# Substitutions in an antibody Fv modelled against an SGNH hydrolase-type esterase

The target was an SGNH hydrolase-type esterase domain-containing protein from the Telluria group.

Target sequence: MLFLGDSITEGWPKAEWDSHFGRFKAANFGIGGDHTGNMLWRLQNGAMDKLRPKVVVLLIGTNNFGLCGESPAQVYTGIQSVVASLRQLYPDAKILLNAVLPVEQQPDHPRRTNVAALNRQVATLDDGKRVFYRDYGPIFLQPDGTISPQTMPDFLHLTPGAYRSWGDALQPDIARLLN

Starting Fv, numbered sequentially along each chain: VH: EVQLVESGGGLIQPGGSLRLSCVVSGFRVSGNLMSWIRQAPGKGLEWVSVINEFGSTFYADSVKGRFTISRDSSQNTLYLQMNSLRAEDTAVYYCARIWEWRLAWGQGTLVTVSS VL: DIQMTQSPSPLSASVGDRVTITCQASQDISDALNWYQQKPGKAPKLLIHDADTLEAGVPSRFSGSGSGTDFTFTISSLQPEDIATYYCQQYWSFPWTFGGGTKVEIK

Backbone model:
């Protein structure tokens, strides 16, 4: 089992990783600062050719907004290309395609609107057979739509406690896909 | 080698302003999670402010509205603008990089707020 | 906020003694706890991360253990250069909070 992403994927605390995913022998390939272009280059240039995962957990795209200034349509194209590359590289794998997580404290922030627009397009990649879209974002929102600093102190990265909540939601979905 | 060097501390009267600087080497200040942490004389450590790689900022309640964290990518420098200083702001101020839930610290700069 | 209660504070010991410092969190923080050493006039230095993992280059006489709410930091044989204040720090939830510190002194 393989996790692909950026700093949010890389940032899994060891104890929460081991307790949620250790029995699946999961590998964490999250790389801080990655956007879809970085990930696609690695997939196309042999870095992951020897792996044979049954499930790939993919979360990527927030850095396309925050570091690259891309539009939702541009980020979607990048995610679509990553998914296509994974299906070609791992034809028998199932892809758990994560919605990009909400960022910024306030629900009316333009980046929130961009993430929502992106996620509507990313959801269309779910084919019910090899690509399965899931939106875990609501876990991190208060009833008024804001993000608590207890969950994301910089309104982007998760605390270890927030990772526990996310892991609790991820684990049954991953277990279902491994069967 | 990663180094963080703070400067700009000194003696200031209550209500005054200071700007602290942190010159960074070994990594880029932009694209990294950066923070200020302070330690009052003979006291423990207290979180002050964060700036994330997207430029979004967070502040402790004790400094919100008075302090501003910022950075200059061309000089590879992190700043803390401190306004409306109070006696309780007296501390050594540390610049820090947050990486893998760990802090890499500078040597600190002393700010003394006294009449 | 998660409160971190550290004891003893202060602590006096002789060279060669086994030194034990405890840290208690106000809630379960799993293993999300670091230990820092701060020598007089210097910045804190990370010794142990994730409750029990020694940083590279840190002497093996330093160790940490615990999970949940109760954590222990141990110096197996106190050396003169270990005179410092030691802090625990939780990173389970923001704000990241520190223990009050334990000043280790030579008798």
């Amino acid at each position: 089992m393989l996790f692909l992403g950026d700093s949010i994927t890389e940032g899994w605390p060891k104890a929460e990783w081991d307790s949620h995913f250790g029995r699946f022998k999961a590998a964490n390939f999250g790389i801080g600062g990655d956007h879809t272009g970085n990930m696609l280059w690695r997939l196309q240039n042999g870095a992951m050719d020897k792996l044979r995962p049954k499930v790939v957990v993919l979360l990527i795209g927030t850095n396309n907004f925050g570091l690259c200034g891309e539009s939702p349509a541009q980020v979607y194209t990048g995610i679509q290309s990553v998914v296509a590359s994974l299906r070609q590289l791992y034809p028998d794998a199932k892809i758990l395609l994560n919605a990009v997580l909400p960022v910024e404290q306030q629900p009316d922030h333009p980046r929130r609107t961009n993430v929502a627009a992106l996620n509507r397009q990313v959801a269309t990649l779910d084919d019910g057979k090899r690509v399965f879209y899931r939106d875990y974002g609501p876990i991190f929102l208060q009833p008024d739509g804001t993000i608590s600093p207890q969950t994301m102190p910089d309104f982007l990265h998760l605390t270890p406690g927030a990772y526990r909540s996310w892991g609790d939601a991820l684990q049954p979905d991953i277990a279902r896909l491994l069967n | 080698e990663v180094q963080l060097v703070e400067s700009g501390g000194g003696l200031i009267q209550p209500g005054g302003s200071l700007r602290l600087s942190c010159v960074v080497s070994g990594f880029r200040v932009s694209g990294n999670l950066m923070s200020w942490i302070r330690q009052a004389p003979g006291k423990g450590l207290e979180w002050v402010s964060v700036i994330n790689e997207f430029g979004s900022t967070f502040y402790a309640d004790s400094v919100k509205g008075r302090f501003t964290i910022s950075r200059d990518s061309s000089q590879n420098t992190l700043y803390l603008q401190m306004n409306s200083l109070r006696a309780e702001d007296t501390a050594v101020y540390y610049c820090a990089r947050i990486w893998e839930w760990r802090l890499a610290w500078g040597q600190g700069t002393l700010v003394t707020v006294s009449s | 906020d998660i409160q971190m209660t550290q004891s003893p504070s202060p602590l006096s010991a002789s060279v060669g003694d086994r030194v034990t410092i405890t840290c208690q969190a106000s809630q379960d923080i799993s293993d999300a706890l670091n230990w820092y050493q701060q020598k007089p006039g210097k910045a804190p230095k990370l010794l142990i991360h994730d409750a029990d993992t020694l940083e590279a280059g840190v002497p093996s006489r330093f160790s940490g253990s615990g999970s949940g709410t109760d954590f222990t930091f141990t110096i197996s044989s106190l050396q003169p250069e270990d005179i410092a204040t030691y802090y625990c720090q939780q990173y389970w939830s923001f704000p990241w909070t520190f223990g009050g510190g334990t000043k280790v002194e030579i008798k």

All structures and binding effects were predicted by computation, and none was measured experimentally.

## 1. VH S56K

For binding to the target, VH S56K in CDR-H2 was predicted to be strongly detrimental relative to the starting Fv. The serine had hydrogen-bonded to target E104. Although lysine might be expected to pair with that glutamate, the variant could not be placed reliably, leaving the result unexplained. The starting Fv remained the working design.

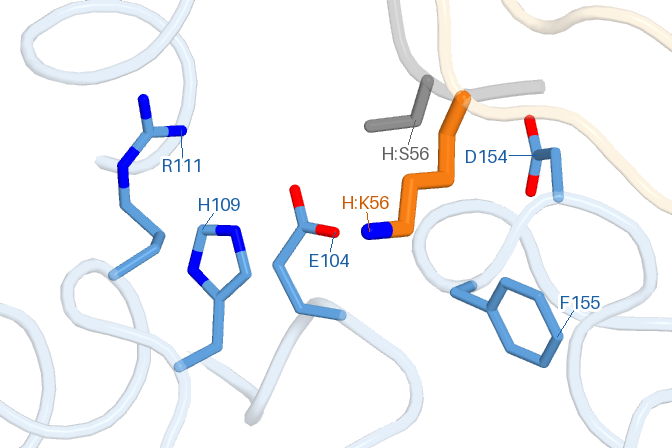
VH S56K near target E104, R111 and F155, with the old side chain in gray, the new one in orange and target residues in blue. The close-ups each come from a single predicted structure, whose polar contacts are dashed; the description keeps to bonds found in a majority of the models.

## 2. VH S56G

Taken alone, VH S56G gave weaker predicted binding than the working design and was dropped. Glycine lost the hydrogen bond to target E104 and made no persistent contact in its place, while nearby VH F54 lost contact with target R111. This suggested that the position benefited from a side chain touching the target.

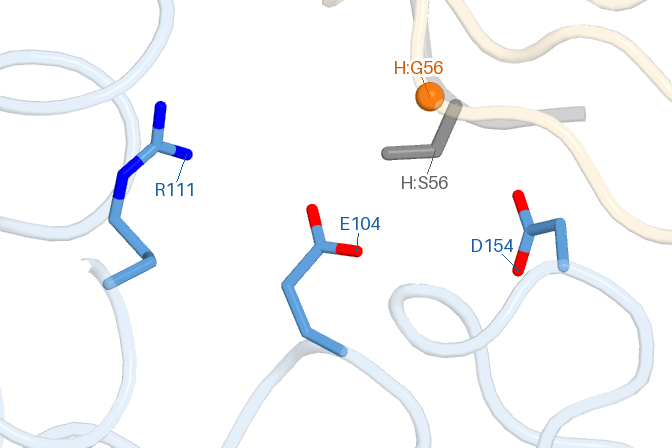
VH S56G with target E104, R111 and D154.

## 3. VL S30F

Next came VL S30F in CDR-L1, which worsened modelled binding and was not kept. The serine's hydrogen bond to target E16 disappeared, and the ring found no stable partner. Across the interface, VH L33 and S56 lost their contacts, and VH F58 exchanged target P149 for D154, suggesting a shift of the whole Fv.

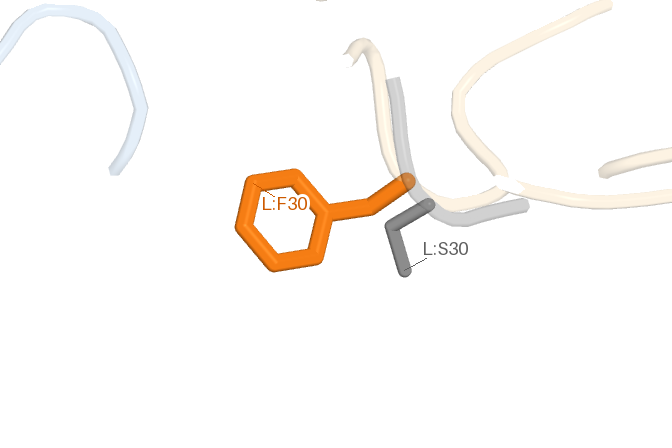
VL S30F, with the earlier binder superimposed on the new pose and no target residue near enough to draw.

## 4. VL W92M

In terms of predicted binding, VL W92M in CDR-L3 was detrimental, and tryptophan was retained. It had rested against target E16, P160, G161 and R164, with a main-chain hydrogen bond to G161. A narrow, flexible methionine might cover this surface less well, but no dependable structure of the variant was obtained to check that inference.

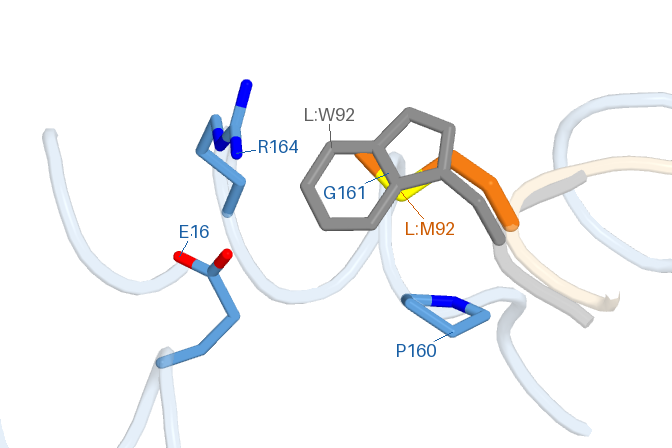
VL W92M with target E16, P160, G161 and R164.

## 5. VL S93A

The VL S93A variant was expected to bind about as tightly as the working design, which stayed unchanged. At this CDR-L3 position, serine and alanine both only grazed target Q150 and T159, so the hydroxyl apparently contributed little in this background.

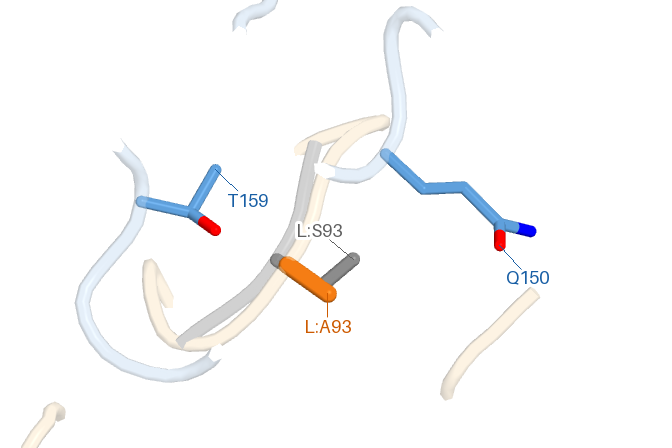
VL S93A with target Q150 and T159.

## 6. VH W101Y

This design carried VH W101Y in CDR-H3, which improved predicted binding. Tryptophan had simply leaned on target L158. Tyrosine hydrogen-bonded to the backbone of target G11 and L158 and lay against P13 and P160. A phenol can engage exposed main-chain groups while presenting a ring to prolines, which plausibly outweighed the loss of contact between VH F54 and target R111. The substitution entered the working design.

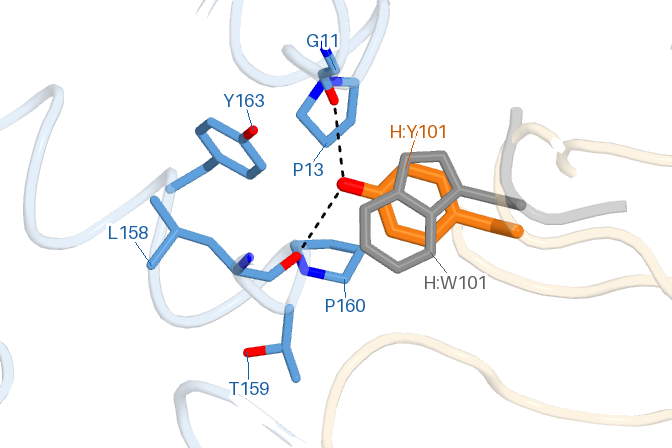
VH W101Y with target G11, P13, L158 and P160.

## 7. VH L33Y

As far as computed binding went, VH L33Y in CDR-H1 was detrimental and was discarded. Both residues sat against target D154, so the contacts did not explain the difference.

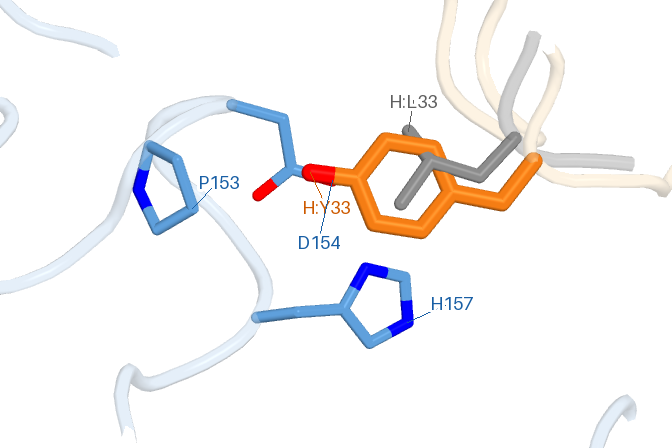
VH L33Y with target P153, D154 and H157.

## 8. VH F54Q and VL F94Q

Taken together, VH F54Q and VL F94Q gave weaker predicted binding than the working design, and neither was kept. In CDR-H2, VH F54 had nestled among target T62, N63, G66, L67 and L156. Glutamine formed hydrogen bonds to target T62, N63 and R111 but no longer reached L67. In CDR-L3, VL Q94 kept the contact with target P153 and lost that with P149. The new hydrogen bonds may not have repaid the cost of burying polar groups and removing aromatic surface, although the two substitutions' effects could not be separated.

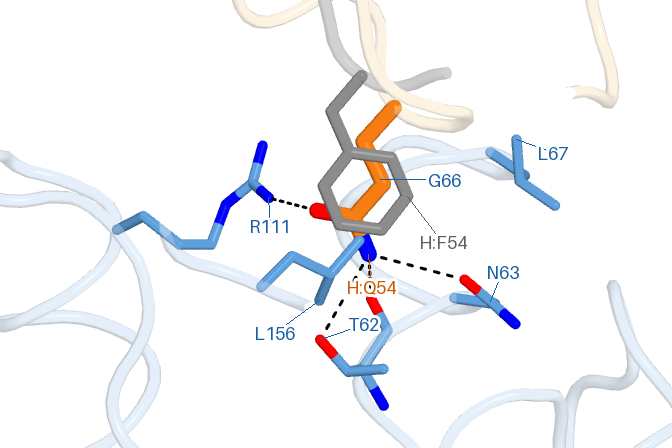
VH F54Q with target T62, N63, G66, L67, R111 and L156.

## 9. VH S56I

The next substitution was VH S56I, which greatly improved modelled binding and was carried forward. Isoleucine replaced the hydrogen bond to target E104 with packing against E104 and F155. VH N52 also gained a hydrogen bond to target D154 and VH E53 reached target L67, while VH Y101 lost target P13. Given the glycine and lysine results, this site appeared to prefer compact hydrophobic bulk despite the neighboring carboxylate.

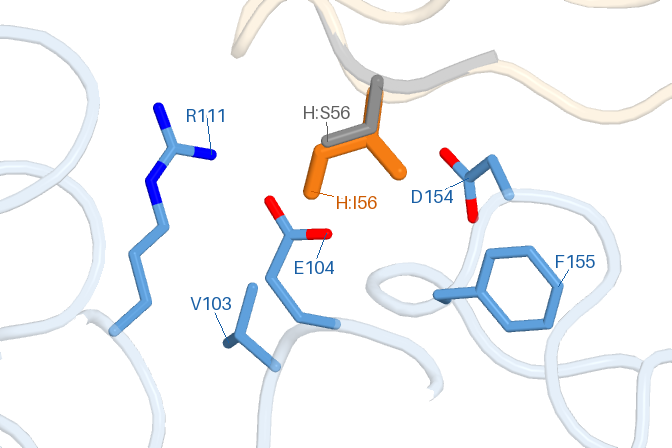
VH S56I with target V103, E104, D154 and F155.

## 10. VH L33Y and VH F54R

For predicted affinity, combining VH L33Y with VH F54R was strongly detrimental, and the pair was rejected. Arginine left the phenylalanine's site around target L67, V103 and L156, instead forming a salt bridge with E104 and a hydrogen bond to the D154 backbone. Tyrosine touched target P153 rather than D154, and VH N52 traded its hydrogen bonds to target D154 for one to the P153 backbone. The salt bridge apparently could not offset this rearrangement, though VH L33Y had already been unfavorable alone and may have shared the responsibility.

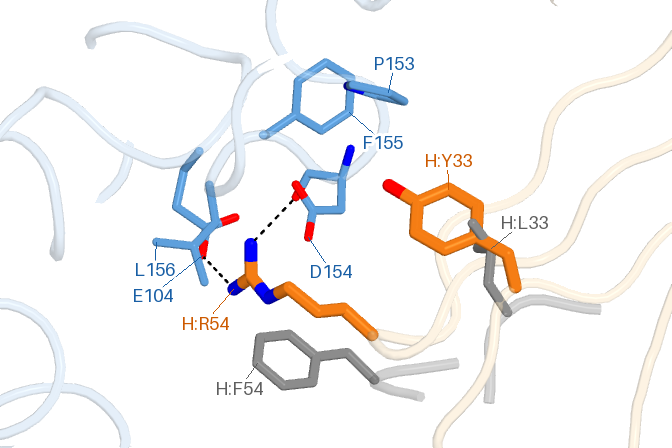
VH F54R and VH L33Y near target E104, P153 and D154, with the earlier binder superimposed on the new pose.

## 11. VH F58H and VL S93I

The variant with VH F58H and VL S93I was computed to bind more tightly than the working design and replaced it. In CDR-H2, histidine preserved the ring contacts with target P149 and F155 and added a hydrogen bond to the P153 backbone. VL S93 had by now acquired a hydrogen bond to the target Q150 backbone, which isoleucine exchanged for packing against that residue. New backbone hydrogen bonds also linked VL W92 to target T159 and VL F94 to target Q150, suggesting a better-seated CDR-L3. Neither substitution was tested alone, so the gain belonged to the pair.

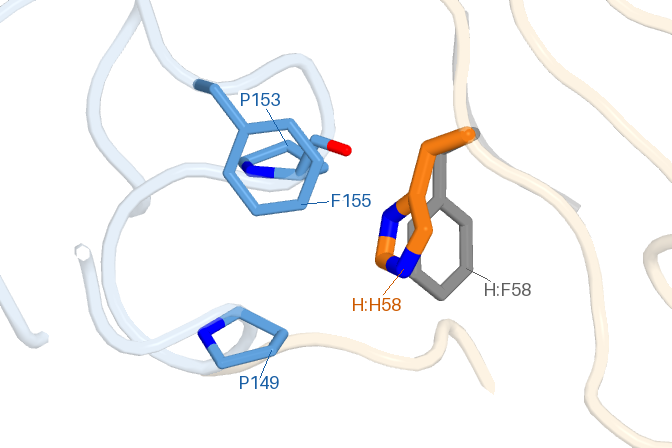
VH F58H with target P149, P153 and F155.

## 12. VL F94P

Then came VL F94P, which greatly worsened predicted binding and was dropped. Proline still touched target P149, Q150 and P153 and added T159, but the main-chain hydrogen bond to Q150 vanished. VL W92 also lost its bond to target T159, and VL I93 its contact with target Q150. Proline lacks an amide hydrogen and constrains the backbone, which probably disturbed the loop more than new CDR-L1 contacts could offset. VH E100 also approached the like-charged target E10.

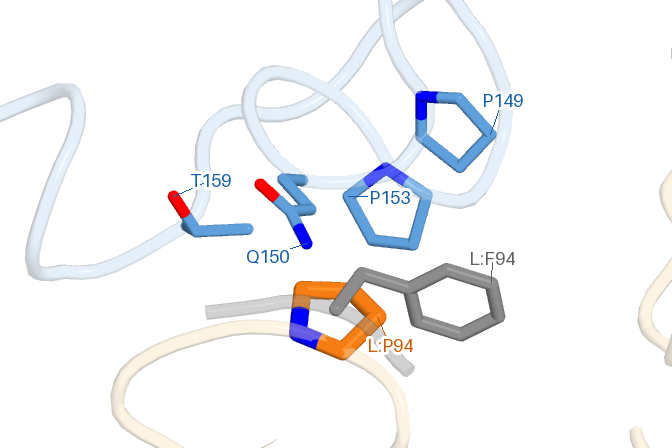
VL F94P with target P149, Q150, P153 and T159.

## 13. VH F54A

With respect to modelled binding, VH F54A was strongly detrimental and was not retained. The ring had contacted target T62, N63, G66, L67, V103 and L156, whereas alanine made no lasting contact. VH E53 also lost target L67, and VH H58 its hydrogen bond to target P153. This single substitution supported the inference that filling the site mattered, consistent with the paired glutamine and arginine designs.

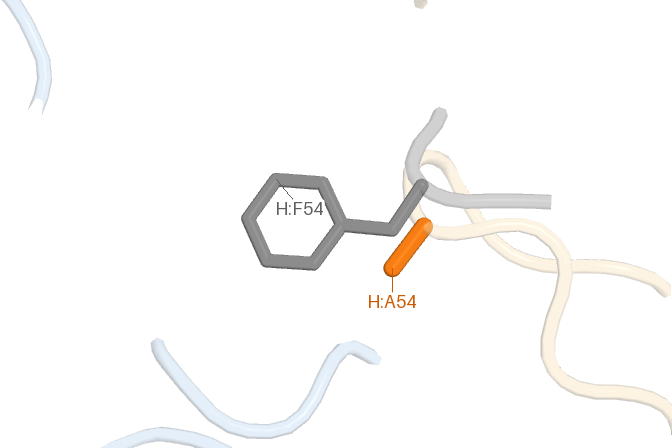
VH F54A, with the earlier binder overlaid on the new pose and no target residue within drawing range.

## 14. VH V50A and VH Y101N

Together, VH V50A and VH Y101N gave far weaker predicted binding than the working design, and both were discarded. In CDR-H2, alanine lost the valine's contact with target D154. Asparagine lacked the tyrosine's hydrogen bonds to target G11 and L158 and only brushed P160. Both replacements were probably too short, but their individual costs were unresolved.

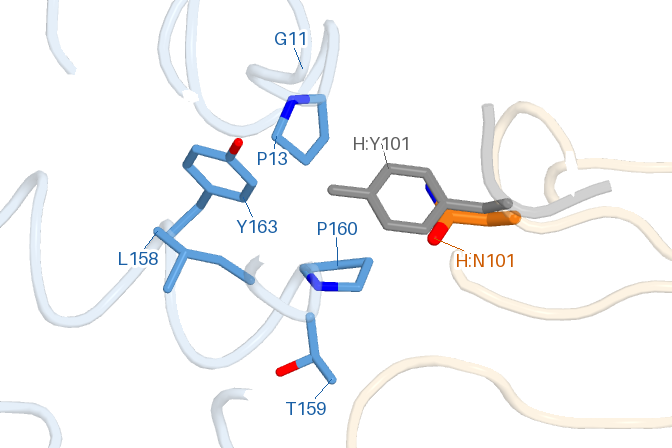
VH Y101N with target G11, L158 and P160.

## Final design and target preferences

Design 11 was the best overall, carrying VH S56I, VH F58H, VH W101Y and VL S93I. It was predicted to bind far better than the starting Fv, and its interface was modelled with confidence.

Final sequence: VH: EVQLVESGGGLIQPGGSLRLSCVVSGFRVSGNLMSWIRQAPGKGLEWVSVINEFGITHYADSVKGRFTISRDSSQNTLYLQMNSLRAEDTAVYYCARIWEYRLAWGQGTLVTVSS VL: DIQMTQSPSPLSASVGDRVTITCQASQDISDALNWYQQKPGKAPKLLIHDADTLEAGVPSRFSGSGSGTDFTFTISSLQPEDIATYYCQQYWIFPWTFGGGTKVEIK

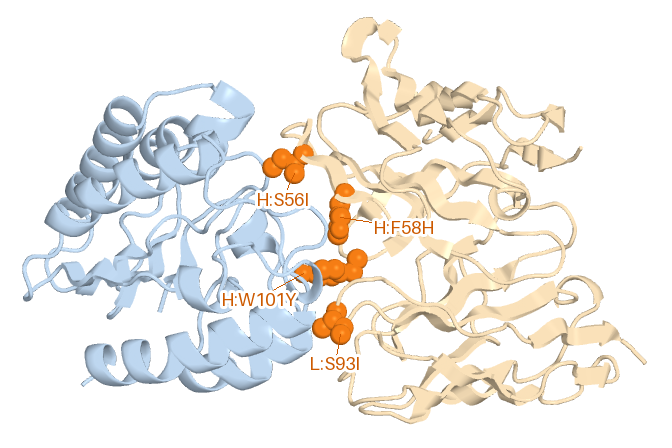
The final complex, with the target in pale blue, the binder in pale orange and side chains differing from the start as orange spheres.

The predictions favored hydrophobic packing combined with hydrogen bonds to the target backbone. In VH, this meant phenylalanine at position 54 against target L67 and L156, a branched aliphatic residue at 56 against target E104 and F155, and tyrosine at 101 reaching target G11 and L158. VH L33, V50 and N52 surrounded target D154.

In VL, they favored tryptophan at 92 over target P160 and G161, and phenylalanine at 94 with its backbone free to bond to target Q150. Isoleucine at VL 93 and histidine at VH 58 were favored jointly.

The predictions disfavored truncating VH F54, lysine or glycine at VH 56, tyrosine at VH 33, phenylalanine at VL 30, methionine at VL 92 and proline at VL 94. Designs that gained polar contacts while giving up aromatic packing also fared worse.